# Substitutions in a minibinder against a plant thioredoxin domain

The target is the thioredoxin domain of protein disulfide isomerase-like 1-5 from Arabidopsis thaliana.

Target sequence: LQEDRPEQQSEAETVSKAQRIVLELNGDYTKRVIDGNEFVMVLGYAPWCARSAELMPRFAEAATALKEIGSSVLMAKIDGDRYSKIASELEIKGFPTLLLFVNGTSLTYNGGSSAEDIVIWVQKKTG

Starting binder sequence: NMRSVYRRAKRYFELLGSDVDAVERYYRTILAAEAGEGVSEEEERRAEELLERMLAFAERRLAQ

Predicted structure:
């Protein structure tokens, strides 16, 4: 009954790795995503901001690493300049800003900018 | 007028101490589009949008 499970699990793992990209949020469904998930980490960025651009690949690397170790955290990003009203409501006041929402209540990330730093902190807060 | 937007954005981001390179890149894209130098209409619109957004951001930040 389960002879093909190893192959199906390998394919699912490959699809999961391809699906570890950071979710782009917009104005209409940002609140639903934050309120509908136990853990959501949000990178508030602006496309013109160099520091945001430098952090983005590290954030994506962290998202991949967190998925590989079994974390349930949803990694997401929002253009907080474009969606400034929502960003303000989330307390994204500058760029970049990293917030972890735990059942809709935010914790600010003030650690280092490496993927490892982000992973360690997120595991500490969600574990 | 994008020249006016550029001049103000450049001045403001110089005062803020960051992101002046992005202001310069967007304006160069706009000038290249006006010169017919292989810049699509979509690239031009995005550069104009982002430069205007940068100016608005800097105005809000400097008003605080």
């Amino acid at each position: 009954l389960q002879e093909d499970r190893p192959e199906q699990q390998s394919e699912a793992e490959t699809v999961s790795k391809a699906q570890r990209i950071v979710l782009e949020l917009n104005g209409d469904y940002t609140k639903r995503v934050i309120d509908g998930n136990e853990f959501v980490m949000v990178l508030g960025y602006a496309p013109w901001c160099a520091r945001s651009a430098e952090l983005m690949p590290r954030f994506a690397e962290a998202a991949t690493a967190l998925k590989e170790i079994g974390s349930s955290v949803l990694m997401a990003k929002i253009d907080g300049d474009r969606y400034s009203k929502i960003a303000s409501e989330l307390e994204i006041k500058g760029f970049p800003t990293l917030l972890l929402f735990v059942n809709g209540t935010s914790l600010t990330y003030n650690g280092g900018s490496s993927a490892e730093d982000i992973v360690i902190w997120v595991q500490k807060k969600t574990g | 007028n994008m020249r006016s937007v550029y001049r103000r954005a450049k001045r403001y981001f110089e005062l803020l101490g960051s992101d002046v390179d992005a202001v310069e890149r967007y304006y160069r894209t706009i000038l290249a589009a006006e010169a017919g130098e292989g810049v699509s209409e979509e690239e031009e619109r995005r550069a104009e949008e982002l430069l205007e957004r940068m100016l608005a951001f800097a105005e809000r930040r400097l008003a605080q």

Structures and outcomes alike are computed: a prediction, not an assay, settles each comparison.

1. Q: Does changing the starting binder's glutamate 24 to aspartate, threonine 29 to arginine and phenylalanine 57 to tryptophan sacrifice binding strength?

A: Yes, much predicted strength is sacrificed, so the starting binder remains the working design. Phe57, in helix 3, lies against target Trp48 and Phe95, while the two helix 2 residues have no steady target contact. The variant cannot be placed reliably on the target, and no one substitution can be blamed.

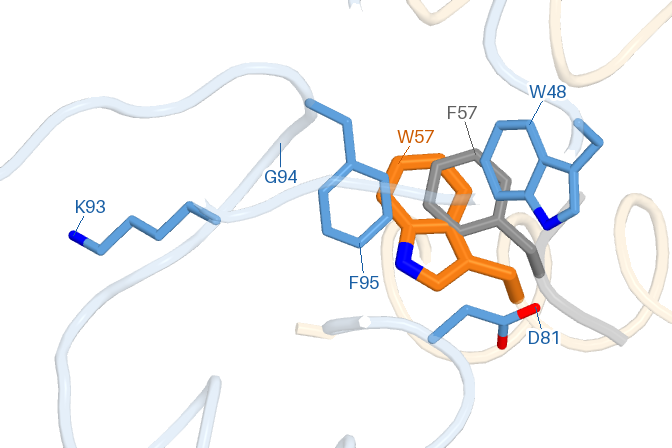
Phenylalanine 57 to tryptophan, with the old side chain gray, the new one orange and target residues, including Trp48 and Phe95, blue. Dashes in these pictures mark polar contacts in a single prediction; the discussion ignores those that don't recur across predictions.

2. Q: How would binding shift if the binder took on aspartate 19 to serine, alanine 22 to aspartate and arginine 61 to methionine?

A: It is predicted to strengthen greatly, and all three enter the working design. The hydrogen bond to the backbone of target Ala50 passes from loop residue 19 to Asp22 in helix 2, which also meets target Cys49. Met61 gives up the arginine's bond to the target's Lys93 backbone. As the binder repositions, its Tyr26 gains a hydrogen bond to the target's Trp48 backbone, and its Arg53 leaves target Pro47 and Asp79. The relocated aspartate may anchor the binder better, though this trial does not isolate it.

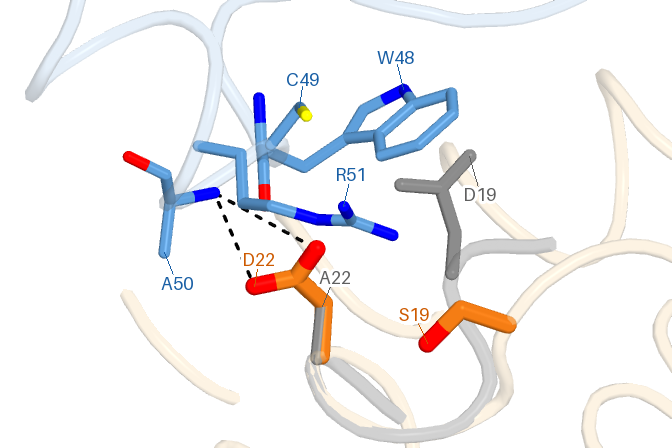
Alanine 22 to aspartate and aspartate 19 to serine near target Cys49, Ala50 and Arg51, with the old binder overlaid on the new pose.

3. Q: What outcome is expected from aspartate 22 to phenylalanine, arginine 25 to leucine and phenylalanine 57 to lysine?

A: Predicted binding is severely impaired relative to the working design, which stays. No dependable pose emerges. Position 22 loses its hydrogen-bonding side chain, position 25 loses its charge, and a charge replaces the ring beside target Trp48 and Phe95. Any of these could contribute.

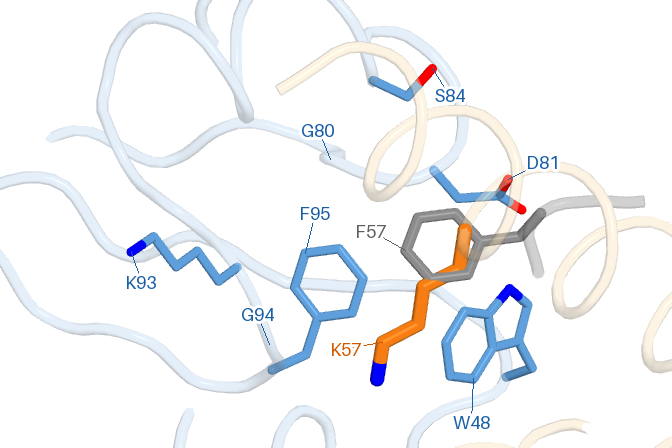
Phenylalanine 57 to lysine, overlaid on the earlier pose near target Trp48, Asp81 and Phe95.

4. Q: Would arginine 53 to methionine hurt how this binder sticks to the target?

A: Yes, it is predicted to hurt badly and is not kept. This helix 3 residue trades a salt bridge with target Asp81 for packing against target Trp48. Binder Arg60 also loses a hydrogen bond to target Ser84, and new contacts from binder Ser18 and Met61 do not compensate. A nonpolar side chain may be poorly suited to this acidic patch.

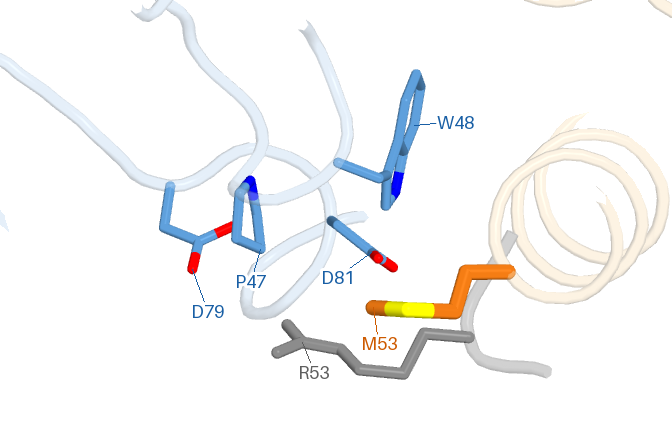
Arginine 53 to methionine beside target Trp48, Asp79 and Asp81.

5. Q: Does pairing serine 19 to threonine with arginine 53 to methionine sacrifice binding strength?

A: Yes, the predicted loss is large, and both are dropped. Ser19 only grazes target Arg51 beforehand, and the variant's placement is uncertain. Met53 does badly alone and could account for the result; threonine offers no rescue.

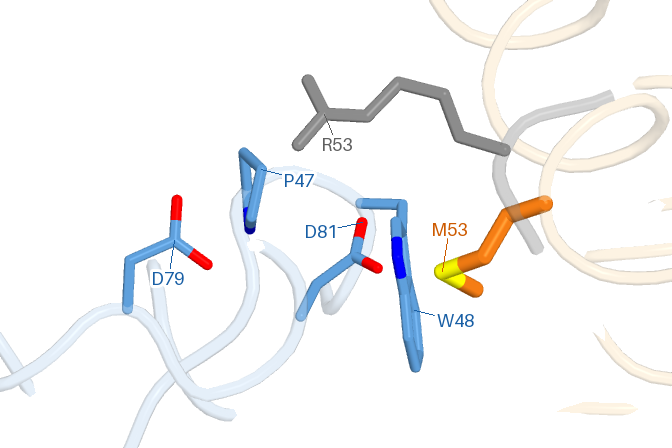
Arginine 53 to methionine, overlaid on the earlier pose near target Asp79 and Asp81.

6. Q: How would binding shift with phenylalanine 57 to tryptophan alone?

A: It is predicted to strengthen, and Trp57 joins the working design. Both rings contact target Trp48, Asp81 and Phe95, so the larger indole probably fills the same space more fully. The loss in trial 1 may therefore reflect the accompanying substitutions or the earlier sequence.

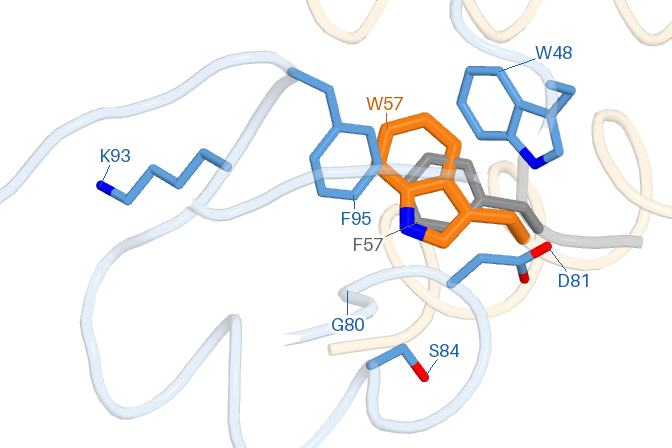
Phenylalanine 57 to tryptophan among target Trp48, Asp81 and Phe95.

7. Q: What is the expected outcome of phenylalanine 13 to tyrosine, methionine 54 to histidine and glutamine 64 to methionine?

A: Predicted binding is impaired, and none is kept. Residue 13, in helix 1, leaves target Trp48, although His54 still rests against it. Terminal Met64 exchanges a hydrogen bond to target Ser88 for packing along target Ser84, Lys85 and Ser88. Binder Asp22 and Tyr26 lose their bonds to the target backbone, which may outweigh gains such as a salt bridge from Asp22 to target Arg51.

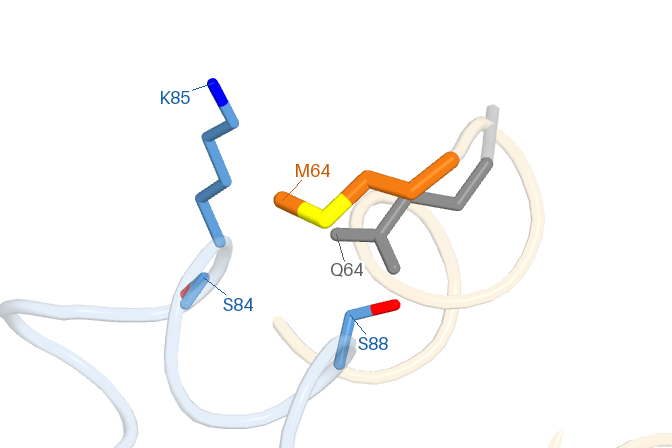
Glutamine 64 to methionine beside target Ser84, Lys85 and Ser88.

8. Q: Would arginine 25 to valine hurt the binder's hold?

A: Yes, it is predicted to hurt greatly, so Arg25 stays. The arginine only brushes target Trp48 and Ala50, and the variant has no reliable pose, so contacts do not explain the loss. Valine branches close to the backbone and favors helices less, which might unsettle helix 2.

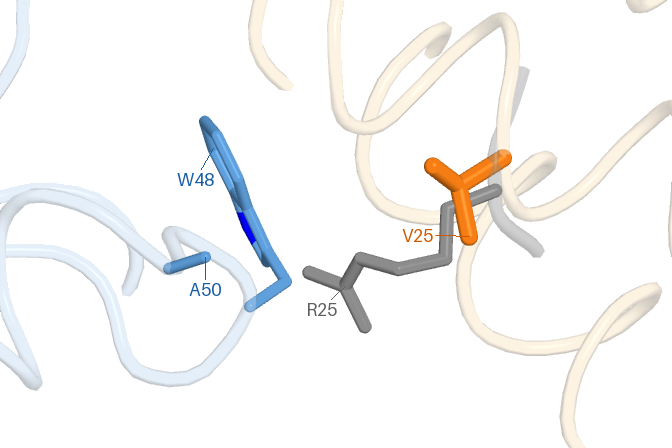
Arginine 25 to valine near target Trp48 and Ala50.

9. Q: Does arginine 60 to asparagine sacrifice binding strength?

A: Yes, predicted strength falls sharply, and Arg60 is retained. From helix 3, the arginine forms a salt bridge with target Asp81 and hydrogen bonds to that residue's backbone and to target Ser84. Asparagine scarcely reaches Ser84 and seems too short, as well as lacking the charge, to rebuild this network.

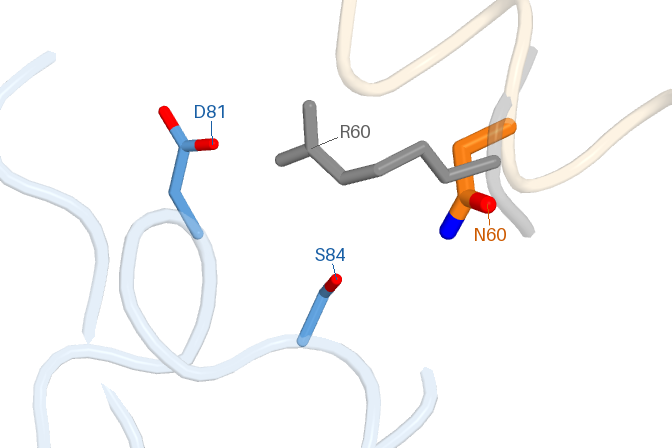
Arginine 60 to asparagine beside target Asp81 and Ser84.

10. Q: How would binding shift with serine 18 to glutamine and arginine 25 to lysine?

A: It is expected to strengthen, and both are carried forward. Ser18 has no steady partner, whereas the longer glutamine reaches from the loop to hydrogen-bond with the target's Lys93 backbone. Lys25 stays at the margin near target Ala50, and binder Arg53 regains its salt bridge with target Asp79. The new bonds plausibly help, but the credit cannot be divided.

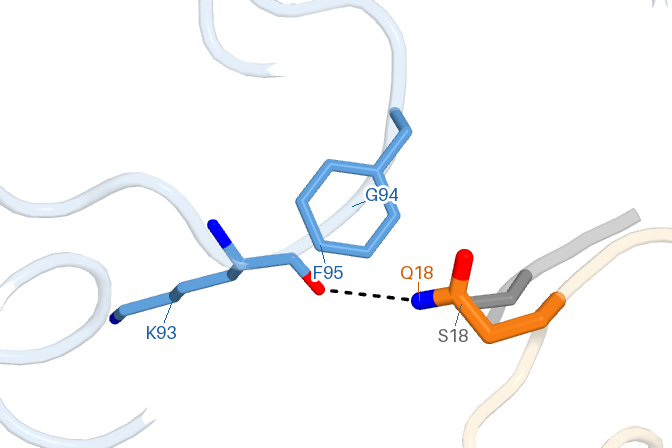
Serine 18 to glutamine near target Lys93, Gly94 and Phe95.

11. Q: What outcome is expected from leucine 50 to phenylalanine?

A: Predicted binding improves, and Phe50 enters the working design. Leucine at this helix 3 position contacts target Trp48, while phenylalanine covers target Pro47 too. Aromatic rings sit well against proline, which may more than repay the loss of binder Arg53's bridge to target Asp79.

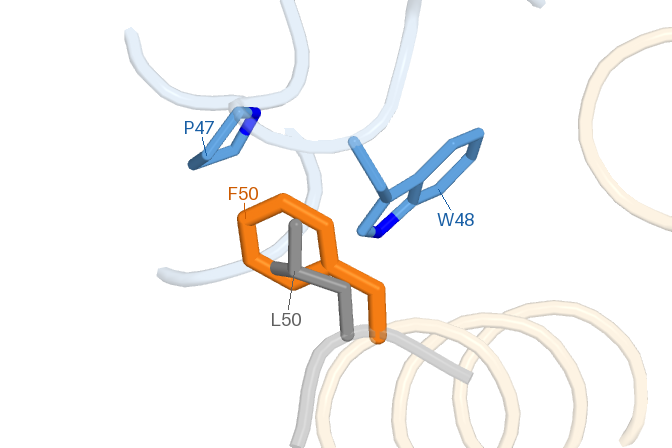
Leucine 50 to phenylalanine against target Pro47 and Trp48.

12. Q: Would phenylalanine 50 to tyrosine hurt how the binder sticks?

A: No, no real effect is predicted, and Phe50 stays. Tyrosine lies against the same target residues, Pro47 and Trp48, suggesting that the ring does the work and the hydroxyl adds little.

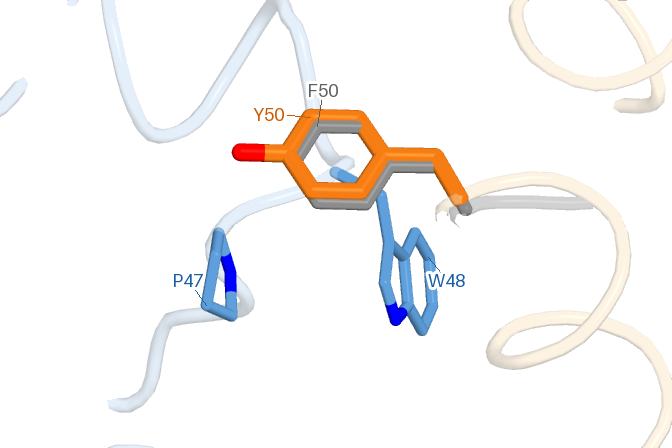
Phenylalanine 50 to tyrosine against target Pro47 and Trp48.

13. Q: Does methionine 54 to glutamine sacrifice binding strength?

A: Yes, a great deal in the prediction, so Met54 remains. It rests against target Trp48 from helix 3, and with glutamine the complex cannot be modelled with confidence. The side chains are similar in length, so the likely difficulty is burying a polar amide against the target's ring.

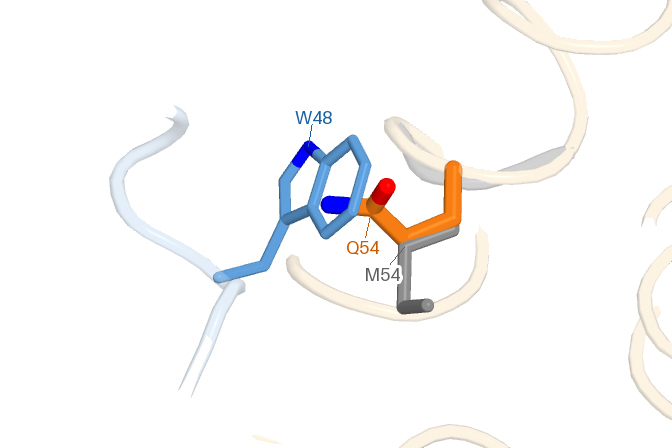
Methionine 54 to glutamine, overlaid on the earlier pose beside target Trp48.

14. Q: How would binding shift with arginine 53 to histidine?

A: It is predicted to stay about level, and the working design keeps Arg53. Histidine gives up the salt bridge and only skims target Trp48 and Asp81. The bridge thus appears dispensable here. Methionine's poor showing may instead reflect lost polarity, although it comes from an earlier design.

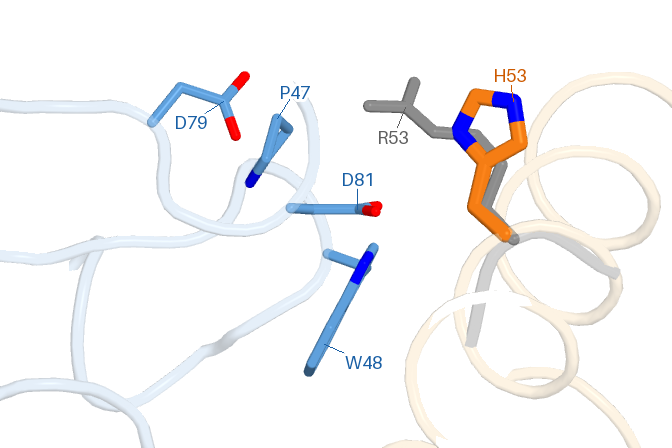
Arginine 53 to histidine near target Trp48, Asp79 and Asp81.

15. Q: What is the expected outcome of returning aspartate 22 to alanine?

A: Predicted binding is greatly impaired, and Asp22 stays. Alanine loses both the contact with target Cys49 and the hydrogen bond to the target's Ala50 backbone, leaving a faint touch on target Trp48. Binder Arg53 regains target Asp79 without making up the difference. This single substitution supports the idea that Asp22 is an anchor.

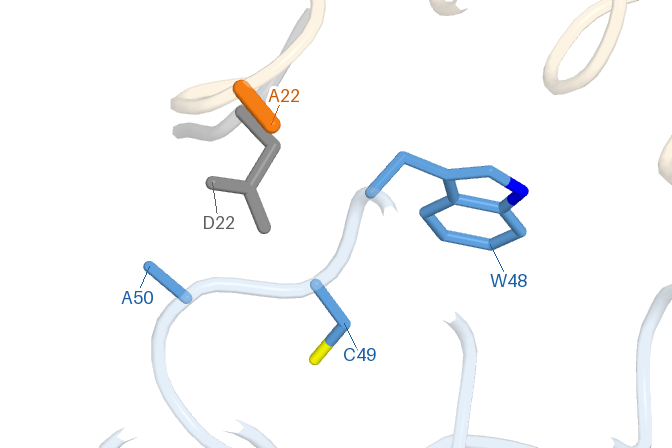
Aspartate 22 to alanine beside target Trp48, Cys49 and Ala50.

16. Q: Would aspartate 22 to leucine hurt the binder's hold?

A: Yes, it is predicted to hurt severely and is set aside. Leucine fits against target Cys49 and Ala50, but its side chain cannot accept a hydrogen bond. Binder Gln18 also loses its bond to target Lys93, and binder Tyr26 its packing against target Trp48. Filling the space apparently cannot replace a carboxylate facing a backbone NH.

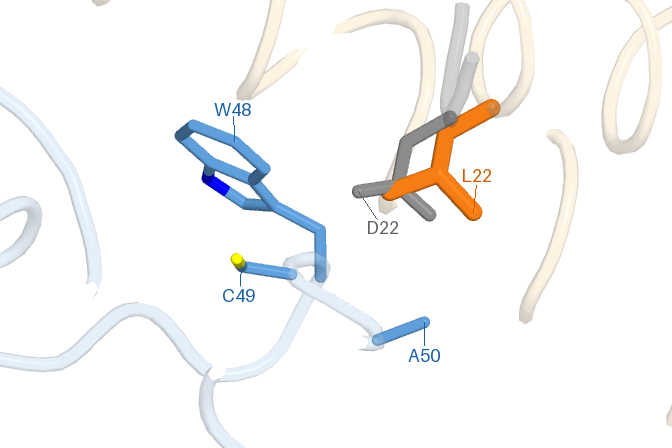
Aspartate 22 to leucine beside target Trp48, Cys49 and Ala50.

17. Q: Does combining leucine 15 to arginine, glutamine 18 to leucine and tyrosine 26 to phenylalanine sacrifice binding strength?

A: Yes, predicted strength drops steeply, and all three are discarded. No trustworthy pose results. Leu18 and Phe26 lack the groups that bond to the target backbone at Lys93 and Trp48, respectively. Leu15 has no steady target contact, though replacing it could disturb helix 1. These possible causes cannot be separated.

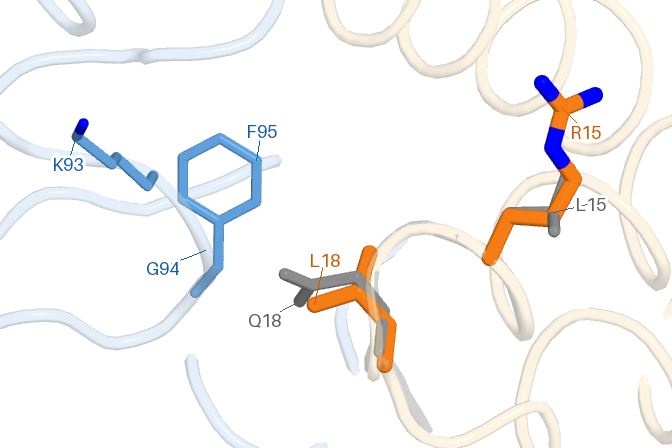
Glutamine 18 to leucine and leucine 15 to arginine, overlaid on the earlier pose near target Lys93, Gly94 and Phe95.

18. Q: How would binding shift with aspartate 22 to isoleucine and phenylalanine 50 to methionine?

A: It is predicted to weaken greatly, and neither is kept. The new contacts are too uncertain to read. Losing the aspartate could be enough, as trials 15 and 16 suggest, and removing the ring over target Pro47 and Trp48 may add to the cost.

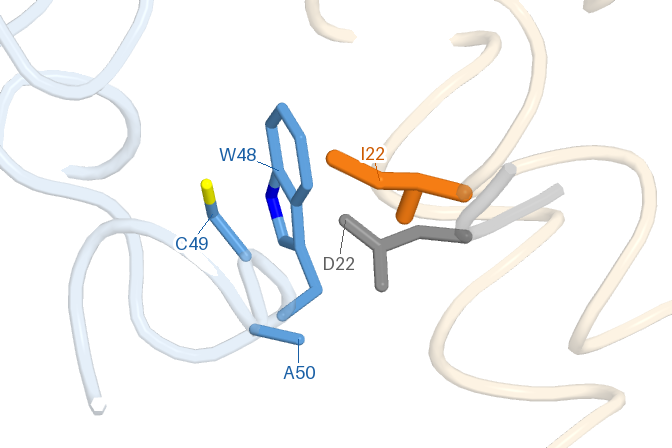
Aspartate 22 to isoleucine near target Trp48, Cys49 and Ala50.

19. Q: What outcome is expected from glutamine 18 to valine, aspartate 22 to alanine and glutamine 64 to phenylalanine?

A: Predicted binding is heavily impaired, and the working design stands. The original residues hydrogen-bond to target Lys93, Ala50 and Ser88, respectively; with all three nonpolar, the binder finds no convincing placement. Ala22 alone causes a large loss, so little can be inferred about the other two.

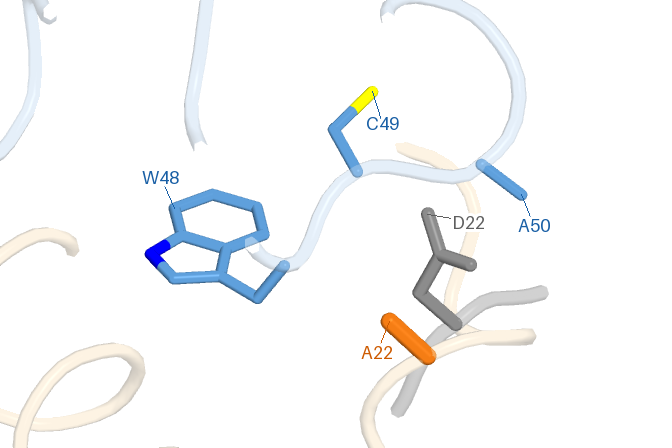
Aspartate 22 to alanine near target Trp48, Cys49 and Ala50.

The best design overall is the working design from trial 11, predicted to bind far better than the start and with a confidently modelled interface. It carries Gln18, Ser19, Asp22, Lys25, Phe50, Trp57 and Met61.

Final binder sequence: NMRSVYRRAKRYFELLGQSVDDVEKYYRTILAAEAGEGVSEEEERRAEEFLERMLAWAERMLAQ

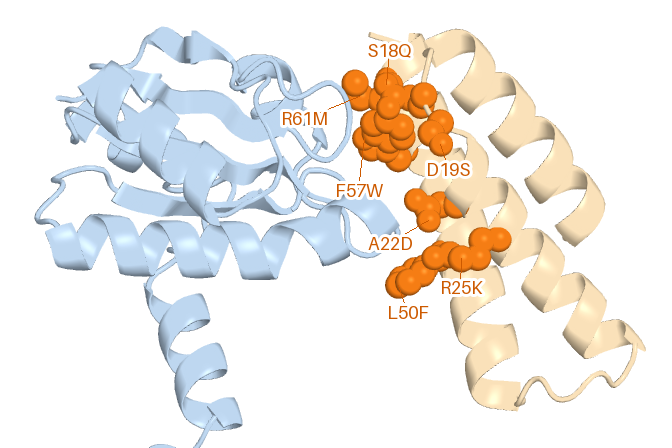
The whole final complex, with the target pale blue, the binder pale orange and side chains that differ from the start as orange spheres.

The predictions favor a binder that surrounds target Trp48 with aromatic and nonpolar side chains: Phe13, Tyr26, Met54, phenylalanine or tyrosine at 50, and tryptophan at 57. The last two positions extend the packing to target Pro47 and Phe95, respectively.

Around that center, they favor polar anchors. The best supported are binder Asp22 at the target's Ala50 backbone and binder Arg60 at target Asp81 and Ser84. Binder Gln18, Tyr26 and Gln64 add hydrogen bonds, though none is tested alone. Position 53 accepts arginine or histidine, and position 25 suits a long side chain such as arginine or lysine.

The predictions disfavor nonpolar residues at binder position 22, valine at 25, methionine at 53, glutamine at 54 and the shorter, neutral asparagine at 60.